# Substitutions in a minibinder against the ribonuclease P protein component

The target was the ribonuclease P protein component.

Target sequence: MLARPTRLTRGDDYRFVVRRGARCAGTHTVTHVVLTDEPRRARFGFIVSKRVGNAVTRNTVRRRLKAVCAEALPDVRTGADVVIRVLPSAATASFQELRAEVTRCLARRSSAASERSETERAVRTGQSE

Starting binder sequence: NEEEKENEKLVDALEDAFSKLDEEKFIKLFKKLRKRGVIIQVFFDGDEVLFLAFDSDGDALGAFLTESLSEEEIEKLKEMVKKAEQ

Modelled complex:
């Protein structure tokens, strides 16, 4: 289970990440990532579609995704804020399928955006093309 | 724990009433959950609505994002939330 410092606890943060985060869609999930320079561990939030199933099924999927994120946490850039939207098809997905697509999305969005986006953007805007 | 499980049930029912535009049930559940210390936040972003509920420890009890809604649906939901917050 994700430790308390690694959980999004404010609705404004959920809203911002969903609206402005870089998106990565899989079969069963859509991962949204915002990168910050704050010196803290990445934080995670989850939005589970009611069409996934009843409360028991939704809680099961949420727990599995929390476990995936806890496992992935050391490889996610510090200061990242992540919201994972869970689609109805996740109800029948295996744990390995969920892990694979979320891990791939975290690697693409926490790595690609964190390594180069701010530096390259500043260089590009400060120089002629 | 019984309190967390009960809050999760009540939040699920609140979300259902919200989605169905059931004003009476929504207001009743909203106020019940607030008395239990649950923080409910509703954000209206154009034609979409983000609904969130947190327990006193900041853990999410519920979070969902609507599909695109009509202007009439948005106006009704805004009215429902306003009345519930009174």
């Amino acid at each position: 289970m994700l430790a308390r410092p690694t959980r999004l606890t404010r609705g404004d943060d959920y809203r911002f990440v969903v609206r402005r985060g870089a998106r990565c869609a899989g079969t069963h999930t859509v991962t949204h990532v915002v990168l910050t320079d704050e010196p803290r561990r990445a934080r995670f939030g989850f939005i589970v579609s009611k069409r996934v199933g009843n409360a028991v099924t939704r809680n099961t999927v949420r727990r599995r995704l929390k476990a995936v994120c806890a496992e992935a946490l050391p490889d996610v850039r510090t200061g990242a804020d992540v919201v994972i939207r869970v689609l109805p098809s996740a109800a029948t997905a295996s744990f390995q399928e969920l892990r694979a697509e979320v891990t791939r999305c975290l690697a693409r969005r926490s790595s690609a955006a964190s390594e180069r986006s701010e530096t390259e953007r500043a260089v590009r805007t400060g120089q002629s093309e | 724990n019984e309190e967390e499980k009960e809050n999760e049930k009540l939040v699920d029912a609140l979300e259902d009433a919200f989605s169905k535009l059931d004003e009476e049930k929504f207001i009743k559940l909203f106020k019940k959950l607030r008395k239990r210390g649950v923080i409910i936040q509703v954000f209206f972003d154009g034609d979409e609505v983000l609904f969130l509920a947190f327990d006193s420890d900041g853990d999410a009890l519920g979070a969902f994002l609507t599909e695109s809604l009509s202007e009439e649906e948005i106006e009704k939901l805004k009215e429902m939330v306003k009345k519930a917050e009174q």

All structures and effects on binding described here were predicted by computation, not measured.

## Step 1: D57E and A60N

Two loop substitutions, D57E and A60N, left the modelled interaction about as strong as in the starting design. The binder's D57 had made a backbone hydrogen bond to target R4, whereas the longer glutamate formed a salt bridge with it. Binder A60 had grazed target Y14, and asparagine added only marginal contact with F46 and R62. These contacts brought no net gain, so the starting design remained the parent, the best design so far.

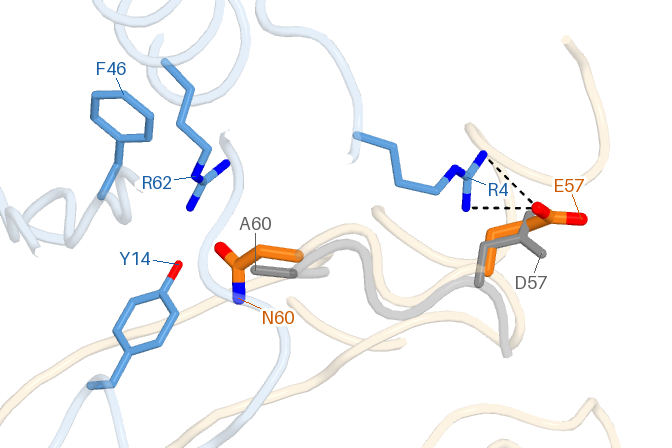
D57E and A60N with target R4, Y14, F46 and R62, showing old side chains in gray, new ones in orange and target residues in blue. Throughout, dashed lines are the polar contacts of just the one model drawn; the text counts only contacts that most of the models share.

## Step 2: F43N, L52A and E67T

With F43N, L52A and E67T, the modelled interaction became far weaker. On the parent's strands, F43 had rested against target G11, D12 and R15, and L52 against G11 and Y14, while E67 only brushed target R51. The variant could not be placed reliably and was dropped. Removing two large nonpolar side chains from the target helix was a plausible cause, though no substitution was tested alone.

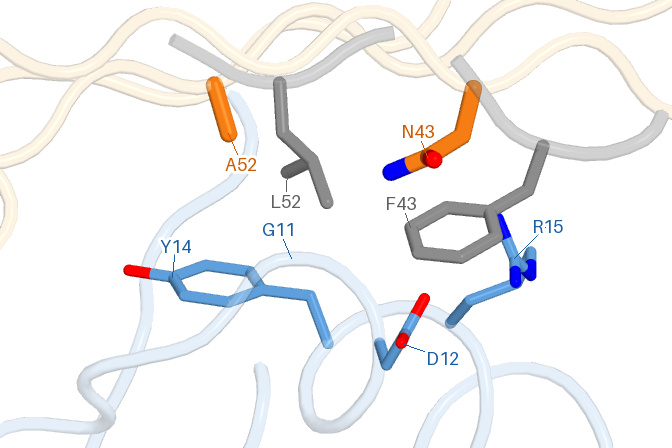
F43N and L52A beside target G11, D12, Y14 and R15.

## Step 3: D12E and L65F

The pair D12E and L65F weakened the modelled interaction. In binder helix 1, D12 had formed salt bridges with target K50 and R58; glutamate kept only the R58 bridge and leaned on A55. On strand 3, L65 had scarcely reached target I47 and R85, while phenylalanine lay against S49, R85 and L87. Elsewhere, binder D45 and L50 lost their contacts with target R15, so the added bulk may have shifted the binder. The parent was kept.

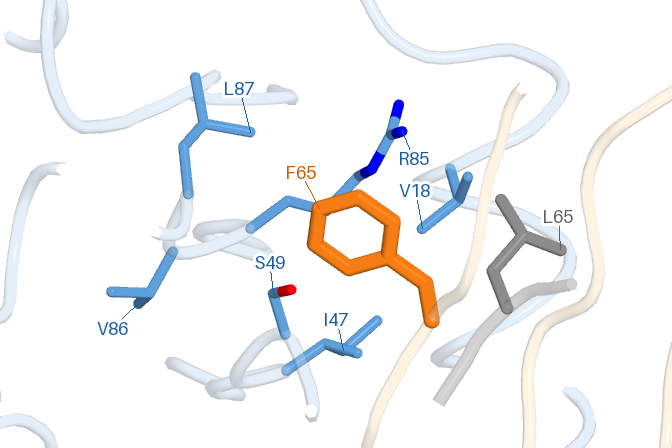
L65F among target V18, I47, S49, R85, V86 and L87.

## Step 4: A63V and L65Y

A weaker modelled interaction followed A63V and L65Y, both on binder strand 3. In the parent, A63 sat against target I47, and L65 lightly touched I47 and R85. The prediction gave no dependable arrangement for the variant, leaving its contacts unknown. A branched valine and a large tyrosine may have crowded this strand against the target. Neither was retained.

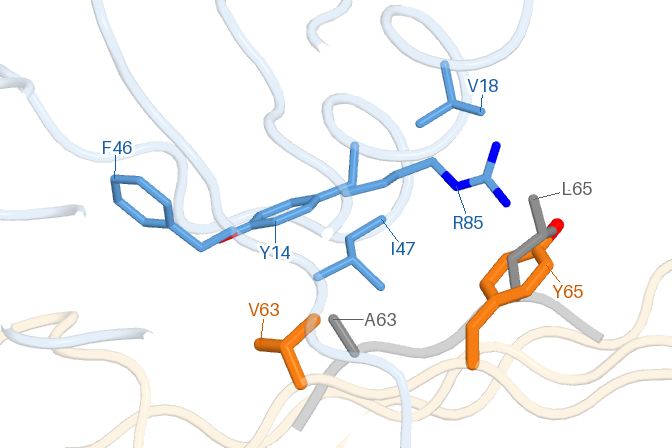
A63V and L65Y with target Y14, V18, F46, I47 and R85.

## Step 5: Q41Y and L50D

Q41Y and L50D made the modelled interaction much weaker. Binder Q41, on strand 1, had hydrogen-bonded to the backbone of target G11, and L50, on strand 2, had lain against target R15. No trustworthy complex emerged. Although aspartate can pair with arginine, here it may have put a charge where nonpolar packing was needed, and tyrosine may have been too large beside G11. The parent stood.

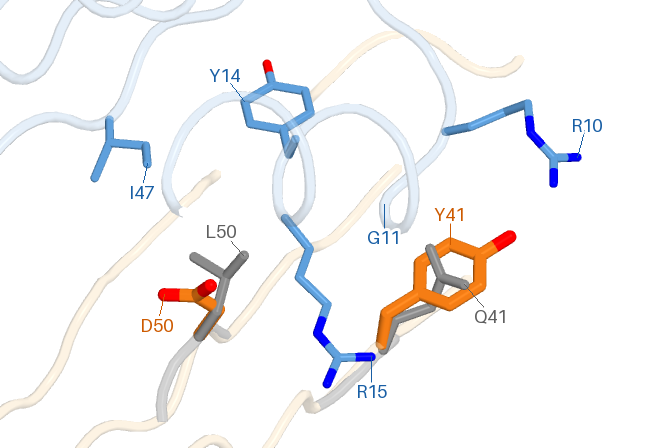
L50D and Q41Y, overlaid on the parent's pose, with target R10, G11, Y14, R15 and I47.

## Step 6: F44I and D59S

The modelled interaction weakened with F44I and D59S. In a binder loop, the salt bridge from D59 to target R7 gave way to a serine hydrogen bond. On strand 1, F44 had skimmed target R15, and isoleucine made no lasting contact. Binder F64 gained packing against target R58, but perhaps too little to offset the lost charge pair or any structural role of F44. The variant was set aside.

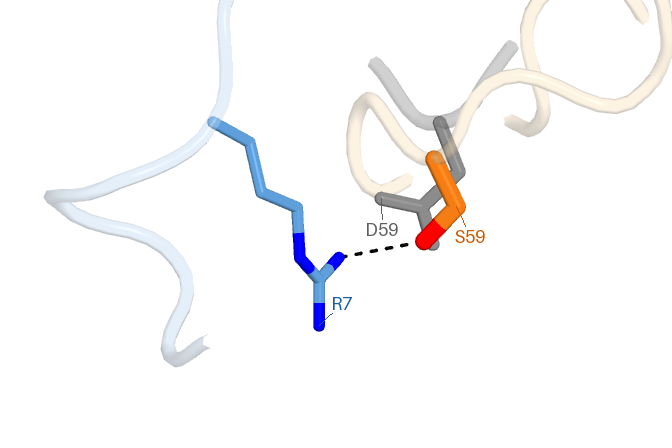
D59S next to target R7.

## Step 7: S19T and L65M

With S19T and L65M, the modelled interaction grew stronger. Binder position 19, in helix 1, had no persistent target contact as either residue. Methionine at 65 kept leucine's light contact with target I47 and R85 and also just reached V18. Its flexible, unbranched chain may have fitted more easily, but these small differences did not really explain the gain. This variant became the parent.

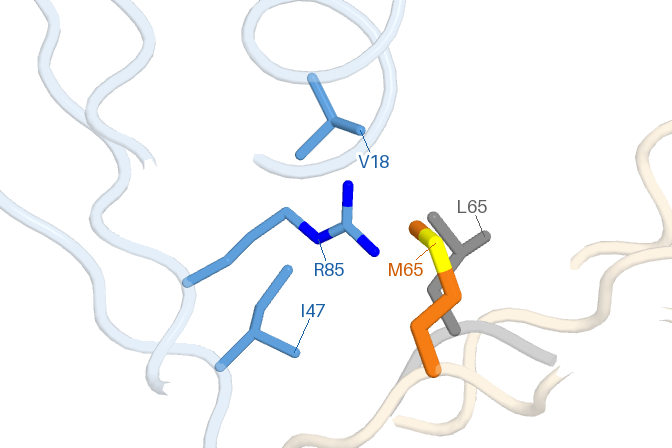
L65M near target V18, I47 and R85.

## Step 8: Q41N and D45E

Q41N and D45E, both on binder strand 1, strengthened the modelled interaction. In the parent, D45 lay against target R19 and formed a salt bridge with it. Glutamate, longer by a methylene, engaged both R15 and R19 in this way. At binder position 41, the shorter asparagine gave up the hydrogen bond to target G11 and only grazed it. The longer reach of the acid seemed the likelier benefit, though it was not isolated. Both were carried forward.

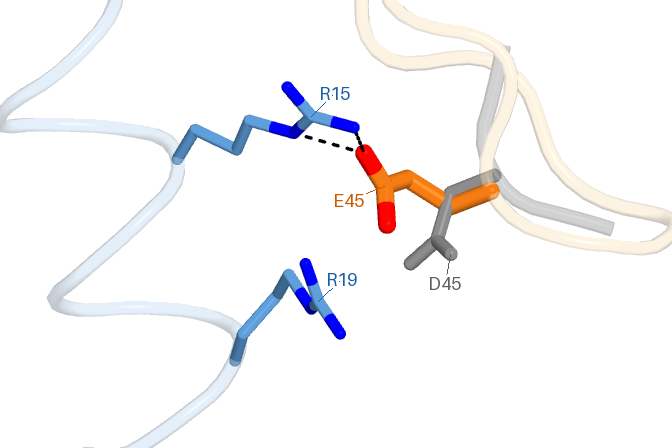
D45E with target R15 and R19.

## Step 9: F43S and F64Y

After F43S and F64Y, the modelled interaction was far weaker. The ring of binder F43 had covered target G11 and R15, whereas serine met only R15. On strand 3, F64 had brushed target I47 and V48; tyrosine settled against S49 and K50, and binder D12 gained a backbone hydrogen bond to K50. As in step 2, the decline accompanied a small polar residue at 43, suggesting that the ring mattered. The parent was unchanged.

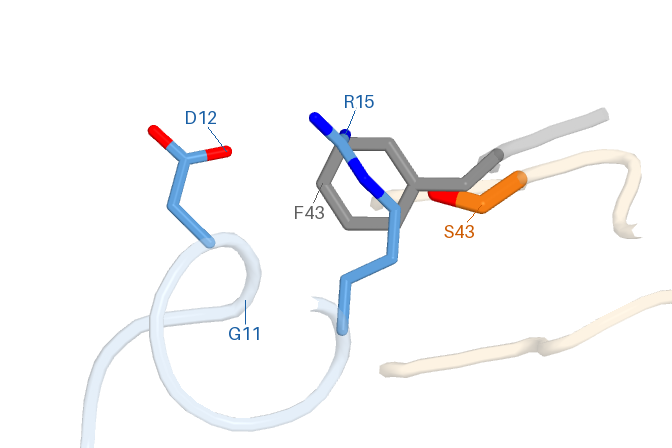
F43S beside target G11, D12 and R15.

## Step 10: G46N, F54K and A60Y

Combining G46N, F54K and A60Y greatly weakened the modelled interaction. On binder strand 2, F54 had nestled against target T9, R10, G11 and Y14. In the binder's loops, G46 had no stable contact and A60 lightly touched target Y14 and R62. The variant had no reliable placement and was discarded. Lysine probably replaced the broad aromatic surface poorly, but the loop substitutions could also have contributed.

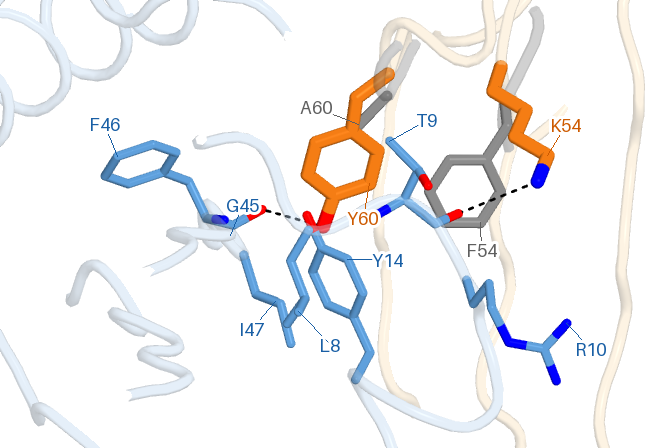
F54K and A60Y with target L8, T9, R10, Y14, G45, F46 and I47.

## Step 11: A60Y and M65N

A60Y together with M65N gave a much weaker modelled interaction. Unlike the binder's small alanine, tyrosine lay against target F46 and R62 and hydrogen-bonded to the F46 backbone. Binder M65 had skimmed target V18, I47 and R85, and asparagine made similarly faint contact with I47, S49, K50 and R85. The contacts alone did not explain the drop; a polar amide near I47 or a strained loop might have been responsible. Neither substitution was kept.

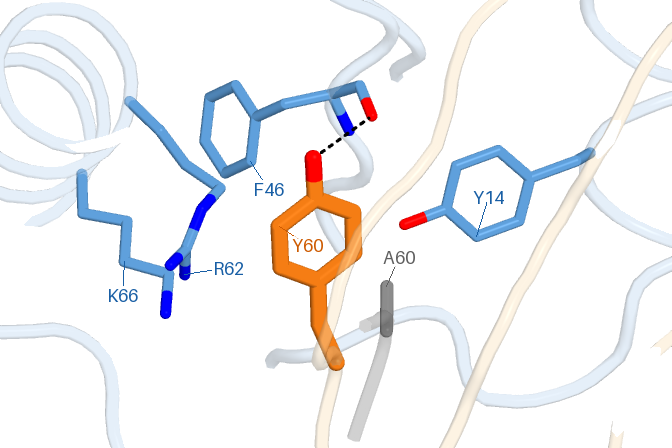
A60Y among target Y14, F46, R62 and K66.

## Step 12: E15A and L50F

The modelled interaction became stronger with E15A and L50F. Binder L50 had contacted target R15 and I47, while phenylalanine spanned V18, I47 and R85. In helix 1, alanine at 15 replaced a salt bridge to target K50 with simple packing.

Nearby, binder N41 and L52 gained packing against target G11 and I47 respectively, and binder E48 paired with R85. Binder F43 left G11, and E45 lost its bridge to R15. Better coverage of the nonpolar V18 and I47 patch plausibly outweighed the losses. The variant became the parent.

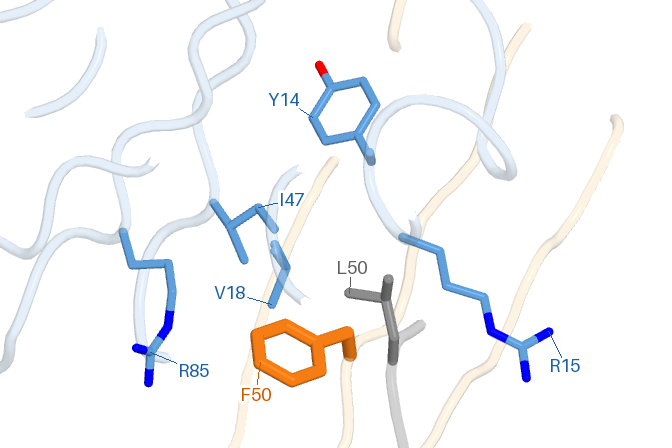
L50F with target Y14, R15, V18, I47 and R85.

## Step 13: F50Y and A63G

F50Y and A63G left the modelled interaction far weaker. Tyrosine at binder position 50 preserved the contacts with target V18, I47 and R85. Glycine at 63 kept the backbone pairing with target V48 and added a backbone hydrogen bond to R62, but lost alanine's packing against I47. Removing that methyl group may have opened a gap and loosened the strand, although the tyrosine hydroxyl could also have carried a cost. The parent was retained.

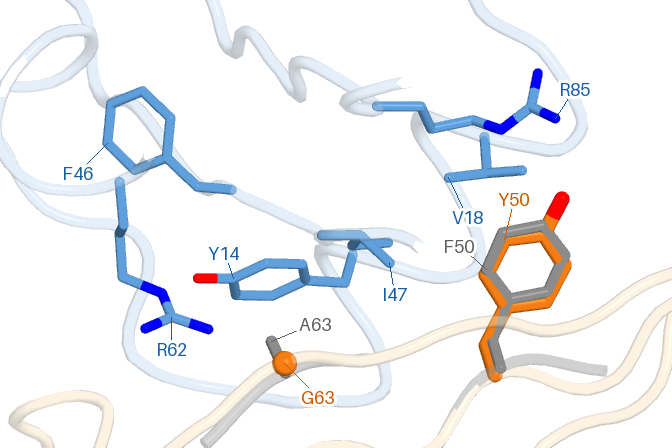
A63G and F50Y with target Y14, V18, F46, I47, R62 and R85.

## Step 14: D12E, A60V and S68D

A stronger modelled interaction came with D12E, A60V and S68D. Binder D12 had bridged only to target R58, while glutamate reached both K50 and R58. In the binder's loops, S68D turned a glancing contact with target R51 into a salt bridge, and valine at 60 brushed target L8 as well as Y14. Binder M65 also gained packing against target L87.

Added charge pairing on this basic surface was a reasonable explanation. However, D12E had also been in the weaker variant of step 3, where it missed K50, so any benefit probably depended on context. All three substitutions entered the parent.

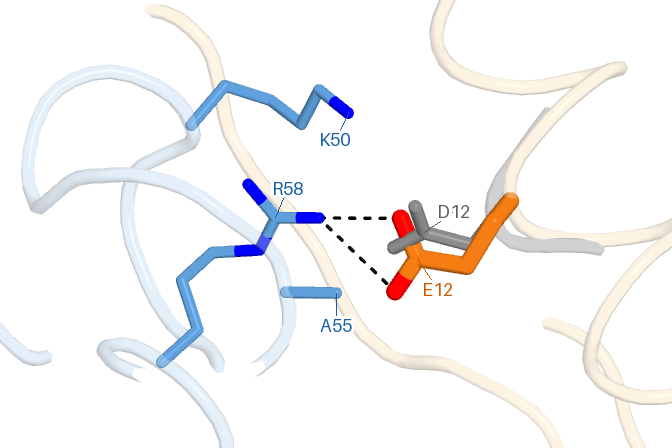
D12E near target K50, A55 and R58.

## Step 15: N41H and F50L

With N41H and F50L, the modelled interaction weakened sharply. Leucine at binder position 50 held on to target I47 but lost V18 and R85. Histidine at 41 only grazed target G11, where asparagine had sat closely. Binder V60 gained packing against target Y14, but F43 and E45 lost theirs against target V18 and R19 respectively. Like step 12, this argued for an aromatic ring at 50, though histidine may have shared the blame. The parent stood.

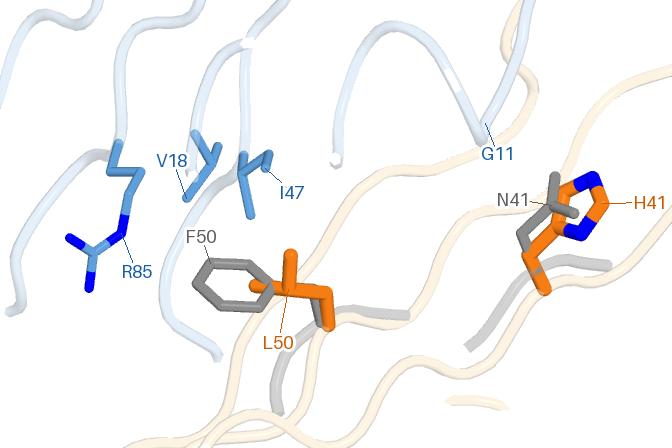
F50L and N41H with target G11, V18, I47 and R85.

## Step 16: F50Y and F54M

The modelled interaction was essentially unchanged by F50Y and F54M. Binder Y50 kept the ring's contacts and added a hydrogen bond to target R85. Methionine at 54 covered target T9, R10, G11 and Y14, as phenylalanine had. Binder V60 gained packing against Y14, while E12 lost its bridge to target K50. The apparent tolerance of tyrosine pointed to A63G as the likelier problem in step 13. The parent was not replaced.

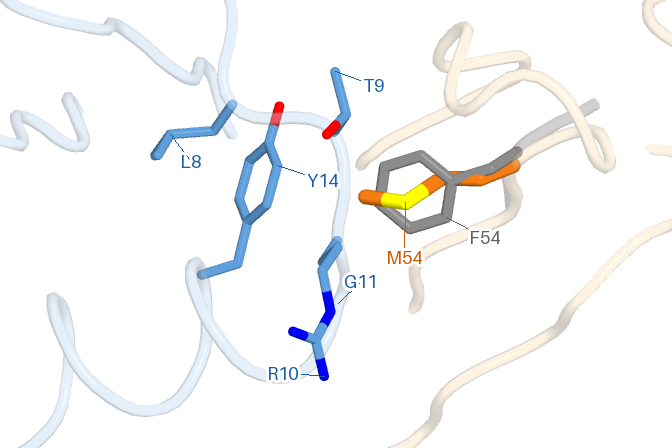
F54M beside target L8, T9, R10, G11 and Y14.

## Step 17: L52K, D57K and E67S

L52K, D57K and E67S produced a far weaker modelled interaction. Binder L52 had lain against target G11, Y14 and I47, and D57 had just reached target R4. Binder E67 had hydrogen-bonded to target S49, rested against P88 and held R51 through packing, a backbone hydrogen bond and a salt bridge. The variant could not be positioned with confidence and was dropped. Likely costs included a lysine in a nonpolar site and a more positive binder facing an arginine-rich surface.

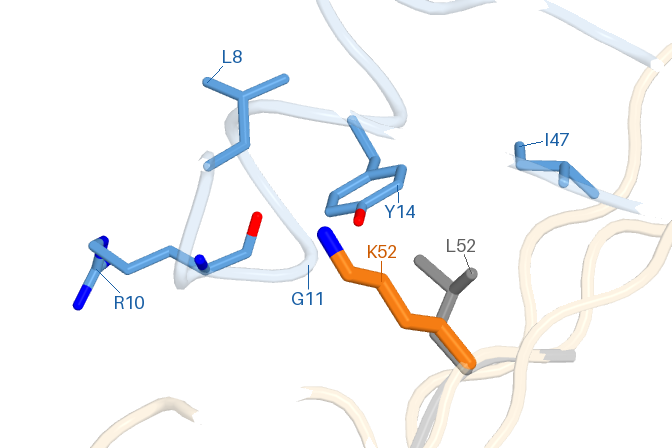
L52K, overlaid on the parent's pose, with target L8, R10, G11, Y14 and I47.

## The final design

The best design was the one made in step 14, carrying D12E, E15A, S19T, Q41N, D45E, L50F, A60V, L65M and S68D. Its modelled interaction was far stronger than that of the start, and its interface was predicted with confidence.

Final binder sequence: NEEEKENEKLVEALADAFTKLDEEKFIKLFKKLRKRGVIINVFFEGDEVFFLAFDSDGDVLGAFMTEDLSEEEIEKLKEMVKKAEQ

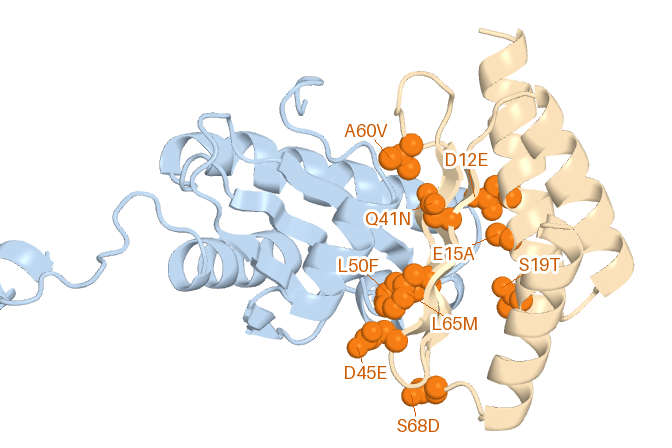
The whole final complex, with the target in pale blue, the binder in pale orange and side chains that differ from the start as orange spheres.

## What this target wants from a binder

Because substitutions came in groups, preferences at single positions remained inferences. The predictions favored a nonpolar sheet face over target G11, Y14, V18 and I47. On the binder, that meant phenylalanine at 43, an aromatic ring at 50, leucine at 52, and phenylalanine or methionine at 54.

Binder strand 3 paired with the target backbone at V48 and K50. There the predictions favored alanine at 63 over glycine or valine, and flexible methionine at 65 over aromatic residues or asparagine.

Around this centre, the favored design set acids against the target's basic residues: binder E12 with K50 and R58, D16 with K50, E45 with R19, E48 with R85, D59 with R4 and R7, and E67 and D68 with R51.

The predictions disfavored variants with small polar or charged residues in the nonpolar centre, rings at binder position 41, tyrosine at 60, or no acid at 59 or 67. New contacts at the edge did not rescue predicted binding when central packing was lost.